Designing a nanobody against a formylmethanofuran dehydrogenase subunit E domain protein

Target sequence: MTNAEEIRVTENGGKTITVITLNDCETYHGLKRCGGLALCFRMMKYALDRLVPEGEVAQRKLITLKTAFPGPGITDSAELIGRCVTRNRFMALPSEDICAPECIFGKLYFEIGYGNKVMKLTAVDGIVSPDFLAAGRKFYTGTANEKETETWIDFKGRLYDAVLSSNIENLFKIEY

Starting nanobody: EVQLVESGGGLVQAGGSLRLSCVASGIKSEMIVMAWYRQPPGNERDWVATIISRYILYADSVKGRFTVSRDNAKNTLYLQMNSLEPEDTATYYCWDPVLRIWGQGTLVTVSS

Predicted complex (target, then binder):
């Protein structure tokens, strides 16, 4: 996958089409090369390609996201693509009962909806390493020194690159 | 070494208001992601709200009645609860998903 991939949405029955790229999500978020941005964009693209009827542009108001992993990159990407947060189509799920791999902001489990259709995506085991988690925890608790912060930035970038280079079906168990 | 301590619970009549606080000790970073949960007597913990970066998400049962805010300078997360109902009776917990730690809880009892 390249940064040239697009998600096309409409709010007025196709009269106006908004085109969204991963770069747009990065600009909205204010940071480049964040794994959560890439993950959300790619999951959304994958899901909408399969849930939106052939020949139609995704109706923005029908896009929903429920997740046990409401990280900053996830929420900003979902907001830009579907206005999911500001239009009340985003839900943070309680993570305690979710069977999915742990990561920094919860469990890597996602439900992408389009109207009454839902695709469930559960990350495969090992999608992030214990070293990734340790580095992220140091960063987000404010205990990372300068070198450890550089390590975390490197881990985020590597996850970003891995997400862009992988088939979504290799990263997630898909149910719909 | 990092601990979350909730306070502000108590007994209140239906229709009343309370403000809960969750103070994080030993943290100097911003509270980028934090959550409120509640456990009604004899029941499982239920998600109430999550604050993440610039966004706040609420469970349907509390939308329009509860408001989350934070003060990063004080390492404090707040839950303002208005229009309280007897069904809001629960022990309220704050949750740090990064550290995977719970606070000790603060009891809210709403009488009819």
């Amino acid at each position: 996958m390249t940064n040239a991939e697009e998600i096309r949405v409409t709010e007025n029955g196709g009269k106006t089409i908004t085109v969204i790229t991963l770069n747009d999500c990065e600009t909205y978020h204010g940071l480049k090369r964040c794994g959560g941005l890439a993950l959300c964009f790619r999951m959304m693209k994958y899901a909408l390609d399969r849930l939106v009827p052939e020949g139609e542009v995704a109706q923005r108001k029908l896009i929903t996201l429920k997740t046990a992993f409401p990280g900053p990159g996830i929420t900003d990407s979902a907001e830009l693509i579907g206005r999911c947060v500001t239009r009340n189509r985003f839900m943070a799920l309680p993570s305690e009962d979710i069977c999915a791999p742990e990561c920094i902001f919860g469990k890597l489990y996602f439900e992408i909806g389009y109207g009454n259709k839902v695709m469930k995506l559960t990350a495969v085991d090992g999608i992030v390493s214990p070293d990734f988690l340790a580095a992220g925890r140091k960063f987000y608790t404010g205990t990372a020194n300068e070198k450890e912060t550089e390590t975390w930035i490197d881990f985020k970038g590597r996850l970003y690159d891995a997400v862009l280079s992988s088939n979504i079906e290799n990263l997630f168990k898909i149910e719909y | 070494e990092v601990q979350l301590v909730e306070s502000g619970g108590g007994l209140v009549q239906a229709g009343g208001s309370l403000r809960l606080s969750c103070v994080a000790s030993g943290i100097k970073s911003e509270m980028i992601v934090m959550a409120w949960y509640r456990q009604p007597p004899g029941n499982e913990r239920d998600w109430v709200a999550t604050i993440i970066s610039r966004y706040i998400l609420y469970a349907d049962s509390v939308k329009g009645r509860f408001t989350v805010s934070r003060d990063n300078a004080k390492n404090t997360l707040y839950l303002q609860m208005n229009s309280l109902e007897p069904e809001d009776t629960a022990t309220y917990y704050c949750w740090d998903p990064v550290l995977r730690i719970w606070g000790q809880g603060t009891l809210v009892t709403v009488s009819s």

The target is a formylmethanofuran dehydrogenase subunit E domain-containing protein from Sutterellaceae, possibly just one domain of it. Its site combines a loop (P70, G71), helical residues (Y28, P72, T75, D76, E79, Y140, T141) and hydrophobic side chains such as V85, F90 and F105.

Every structure and binding outcome here is computed, not measured. Both chains are numbered sequentially, without an antibody scheme. Mutations are always in the nanobody, and each trial is compared with the incumbent, the best design so far.

Trial 1. What do Y55W in CDR2 and P97Y in CDR3 do to the starting design?

Prediction: binding is much stronger, and both mutations enter the incumbent. Tryptophan keeps the old tyrosine's hydrogen bond to target D76 and its contacts with T75, E79 and V85, giving up a bond to Y28 but reaching T86. Proline 97 touched only target F105, whereas tyrosine adds P70, L93 and P94 and hydrogen-bonds to the L93 backbone. Both larger rings plausibly bury more nonpolar surface.

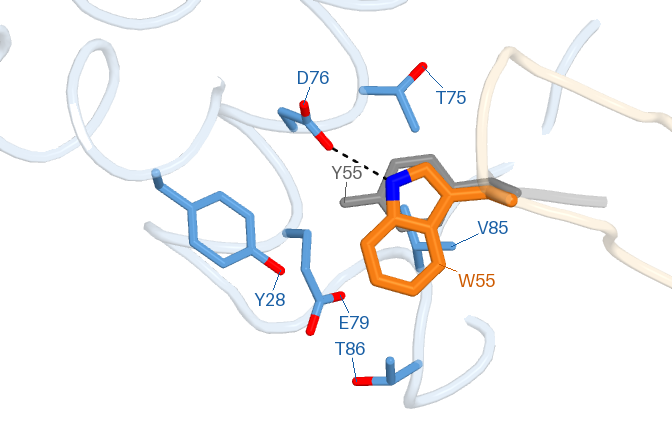
Y55W beside target Y28, T75, D76, E79, V85 and T86, with the old side chain gray, the new one orange and the target blue. The close-ups each come from a single predicted structure, whose polar contacts are dashed; the description keeps to bonds found in a majority of the models.

Trial 2. How does V33P in CDR1 fare alongside L57A in CDR2?

Prediction: affinity falls sharply, and the incumbent stays. Proline keeps valine's contact with target F105 but loses P70, while alanine keeps leucine's contact with F90 but loses V85. Thinner hydrophobic packing may be responsible, and proline could also strain the backbone.

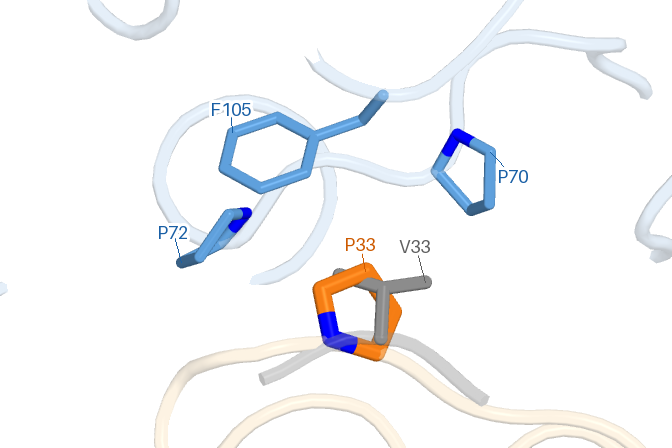
V33P with target P70, P72 and F105.

Trial 3. What follows from E30M in CDR1 with R54I in CDR2?

Prediction: binding is reduced, so neither is kept. Methionine lies against target Y140 just as glutamate did. Arginine 54 formed a salt bridge with target D76 and a hydrogen bond to the Y28 backbone, but isoleucine makes no lasting contact. Losing those polar links is the likelier cause.

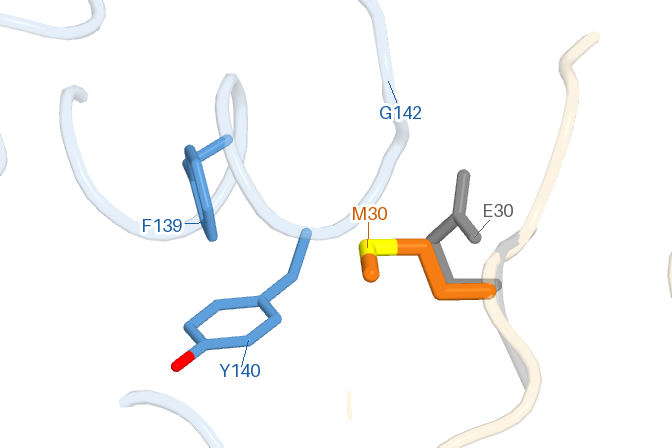
E30M with target F139, Y140 and G142.

Trial 4. What happens with I32Y in CDR1 and Y97I in CDR3?

Prediction: binding is far weaker, and the pair is dropped. Isoleucine 32 touched target P72 and F105, and tyrosine 97 spanned P70, L93, P94 and F105. The mutant cannot be placed reliably on the target, so there are no new contacts to explain the loss.

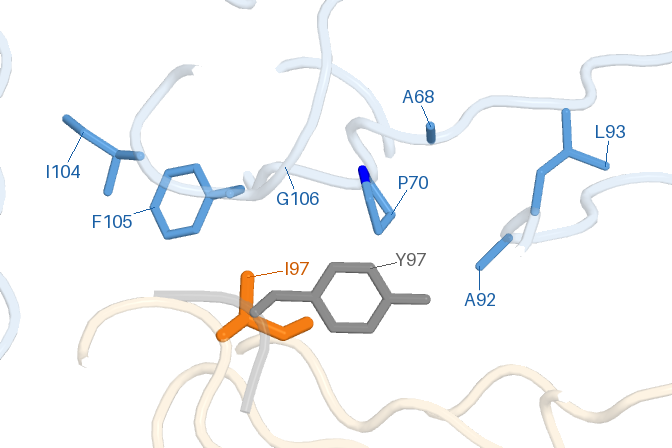
Y97I with target residues including P70, L93 and F105.

Trial 5. How do the aromatic mutations E30F and R54Y compare with the incumbent?

Prediction: the pair is harmful and is set aside. Phenylalanine keeps the contact with target Y140 and adds G142. Tyrosine hydrogen-bonds to target D76 but loses arginine's salt bridge and its hold on Y28. A neutral donor may be a poor substitute for a positive charge beside this aspartate.

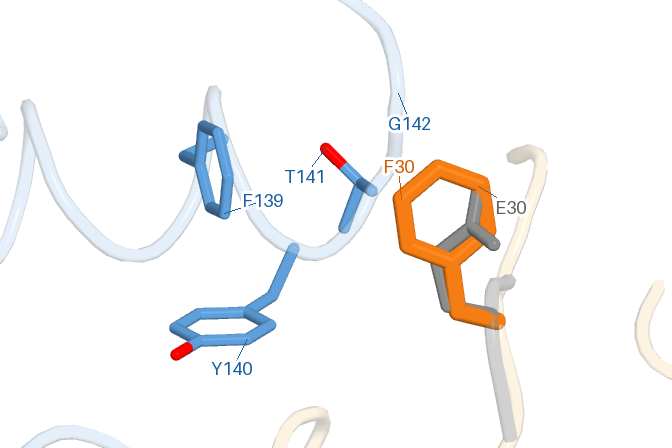
E30F with target F139, Y140, T141 and G142.

Trial 6. What comes of I52N and L57I, both in CDR2?

Prediction: binding is improved, and both join the incumbent. Isoleucine 52 rested against target P70, T75 and F90. Asparagine instead touches P72 and hydrogen-bonds to T75 and the P70 backbone, suggesting that its amide satisfies polar groups a hydrocarbon cannot. At 57, isoleucine retains target F90 but loses V85, and elsewhere nanobody Y97 loses its bond to target L93. Neither mutation is tested alone.

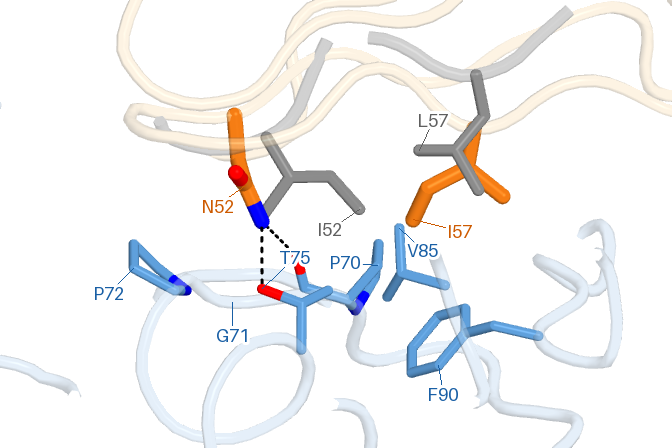
I52N and L57I with target P70, G71, P72, T75, V85 and F90.

Trial 7. What does the reversion W55Y do by itself?

Prediction: affinity falls, and tryptophan stays. Tyrosine regains the hydrogen bond to target Y28 but loses the bond to D76 and the contact with T86. Nanobody N52 also slips off target P72. The broader tryptophan ring seems to fit this surface better.

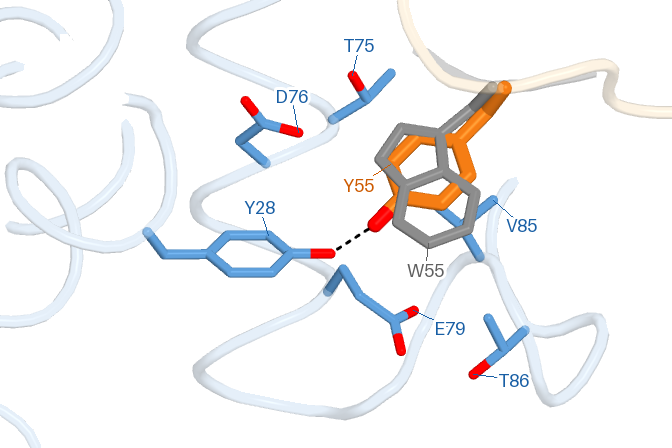
W55Y with target Y28, T75, D76, E79, V85 and T86.

Trial 8. What if W55Y comes with R100K in CDR3?

Prediction: binding is essentially unchanged, and the incumbent stands. Tyrosine makes the same exchanges as in trial 7. Lysine preserves arginine's salt bridge with target E102, adds hydrogen bonds to the C103 and I104 backbone, and no longer sits near the like charge of R137. Since W55Y alone is predicted to be harmful, lysine appears to compensate.

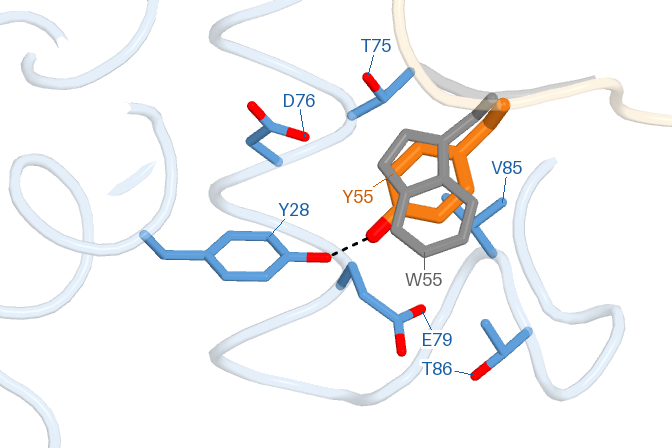
W55Y with target Y28, T75, D76, E79, V85 and T86.

Trial 9. What is the effect of reversing a charge with R100D?

Prediction: the mutation is harmless but is not adopted. Aspartate gives up the salt bridge and now faces target E102 with a like charge, yet it hydrogen-bonds to S95 and avoids arginine's clash of charge with R137. With both charges nearby on the target, gains and losses may cancel.

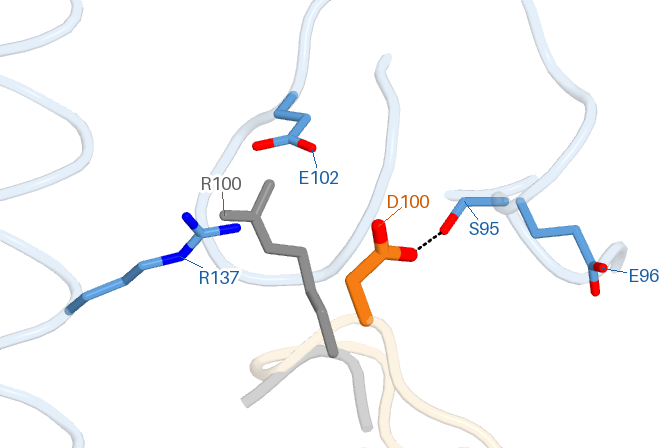
R100D with target S95, E96, E102 and R137.

Trial 10. How do two histidines, I57H and Y97H, perform?

Prediction: binding is greatly reduced, and both are discarded. Histidine 57 still touches target F90, histidine 97 still touches P70 and F105, and they gain hydrogen bonds to the backbone of F90 and F105 respectively. These contacts do not explain the drop, though burying polar rings against hydrophobic residues may be costly.

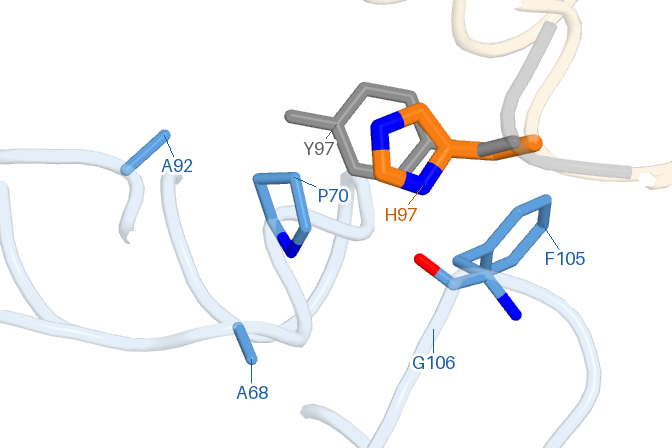
Y97H with target A68, P70, A92, F105 and G106.

Trial 11. What does S29Q do in CDR1?

Prediction: affinity holds about level, and serine remains. Both side chains touch target T141, and the longer glutamine finds no additional partner.

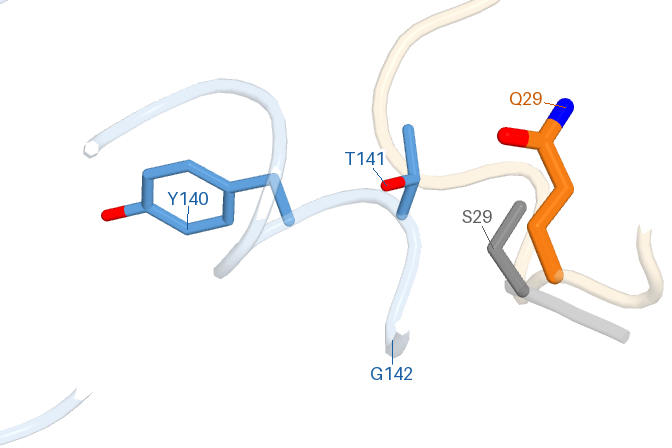
S29Q with target Y140, T141 and G142.

Trial 12. What results from pairing W55Y with Y97I?

Prediction: binding is much weaker, leaving the incumbent in place. Tyrosine 55 again trades target D76 and T86 for Y28. Isoleucine 97 still meets target P70 and F105, but nanobody N52 loses both its bond to the P70 backbone and its P72 contact. The loss exceeds that from W55Y alone, which implicates Y97I. A branched chain may fill this space less well than tyrosine's flat ring.

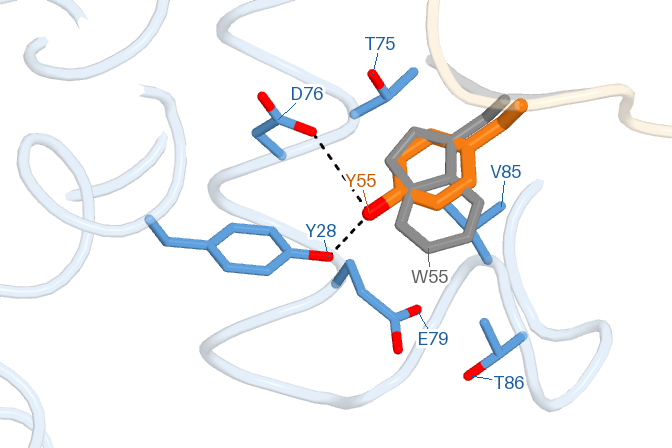
W55Y with target Y28, T75, D76, E79, V85 and T86.

Trial 13. How does the aliphatic mutation W55L fare?

Prediction: it is harmful, so tryptophan is retained. Leucine touches target T75 and V85 but misses E79 and T86, and it cannot hydrogen-bond to D76. As with tyrosine, a smaller side chain seems unable to cover the patch and engage D76 together.

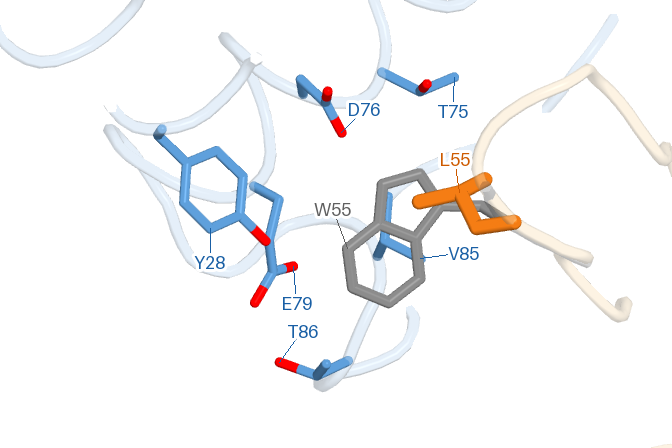
W55L with target Y28, T75, D76, E79, V85 and T86.

Trial 14. What does I56P do in CDR2?

Prediction: affinity rises, and proline enters the incumbent. Isoleucine had no lasting target contact, and proline only grazes target V85. Its neighbors change more: nanobody N52 gains a hydrogen bond to the target G71 backbone, and nanobody R54 settles against target H29 and P72. Proline restricts the backbone, so it may hold CDR2 in a favorable shape.

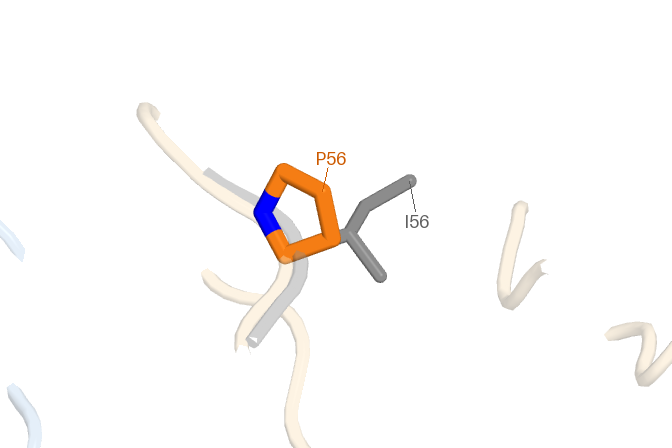
I56P, with no target residue close enough to be drawn.

Trial 15. What happens when S29G accompanies R54Y?

Prediction: binding is weaker, and neither is carried forward. Glycine replaces serine's contact with target T141 by a hydrogen bond between the backbones. Tyrosine keeps arginine's contacts with target H29, P72 and D76 and bonds to the backbone of H29 instead of Y28, but the salt bridge is gone. Every replacement of R54 loses that bridge and lowers predicted binding, though always in company with another mutation.

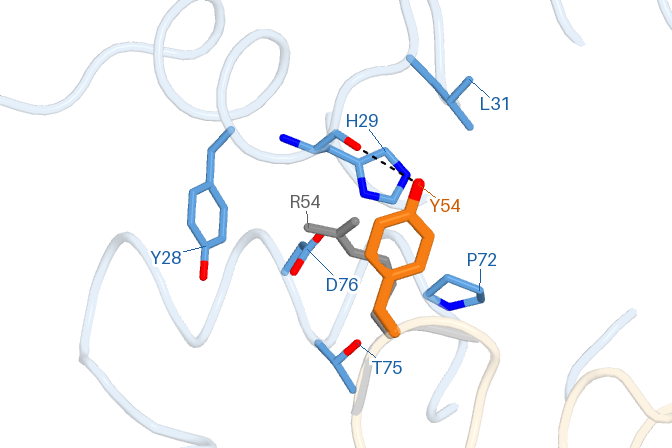
R54Y with target Y28, H29, L31, P72, T75 and D76.

Trial 16. What is the result of V33Y together with N52G?

Prediction: affinity drops steeply, and the incumbent is kept. Tyrosine 33 adds target G71, P72 and a bond to the P70 backbone to valine's F105 contact. Glycine loses all of asparagine's contacts, including the hydrogen bonds to target P70, G71 and T75. The ring apparently cannot replace that network, and it may also crowd the loop.

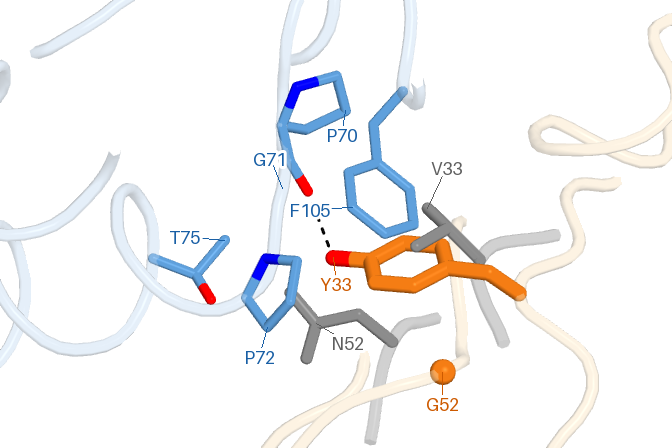
V33Y and N52G with target P70, G71, P72, T75 and F105.

Trial 17. How do N52I and I57F behave together?

Prediction: binding is greatly reduced, and both are dropped. No trustworthy binding arrangement emerges, so any reason is tentative. Isoleucine cannot make asparagine's hydrogen bonds, and phenylalanine may be too bulky where isoleucine 57 met target V85 and F90. Earlier incumbents tolerated isoleucine 52, so that mutation alone may not account for the loss.

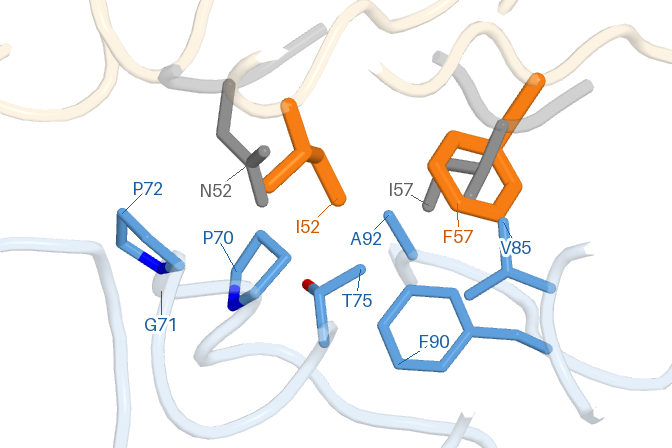
N52I and I57F with target residues including P70, T75, V85 and F90.

The best design overall comes from trial 14 and carries I52N, Y55W, I56P, L57I and P97Y. Its modelled interface is confident, and its predicted binding is far stronger than at the start.

Final nanobody: EVQLVESGGGLVQAGGSLRLSCVASGIKSEMIVMAWYRQPPGNERDWVATINSRWPIYADSVKGRFTVSRDNAKNTLYLQMNSLEPEDTATYYCWDYVLRIWGQGTLVTVSS

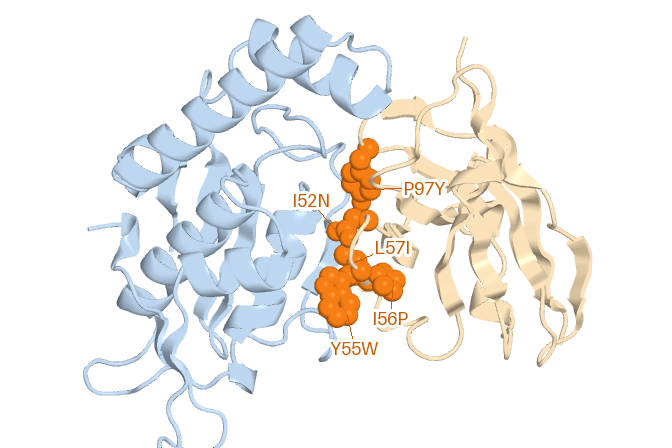
The final complex, with the target pale blue, the nanobody pale orange and side chains that differ from the start as orange spheres.

The predictions favor an interface carried by CDR2 and position 97 of CDR3. At nanobody position 55 they favor tryptophan, covering target T75, E79, V85 and T86 while bonding to D76, and at 97 tyrosine, lying against target P70 and F105. Proline at 56 appears to help through loop shape. On evidence from paired mutations, they also favor asparagine at 52 for the target's P70 and G71 backbone and T75, arginine at 54 for D76, and a medium aliphatic side chain at 57 for V85 and F90. Positions 29 and 100 look more permissive.

The predictions argue against shrinking 55, putting isoleucine or histidine at 97, and removing the charge at 54 or the amide at 52. Proline or tyrosine at 33, tyrosine at 32, and alanine, histidine or phenylalanine at 57 appear only in pairs with much weaker predicted binding, so they too warrant caution.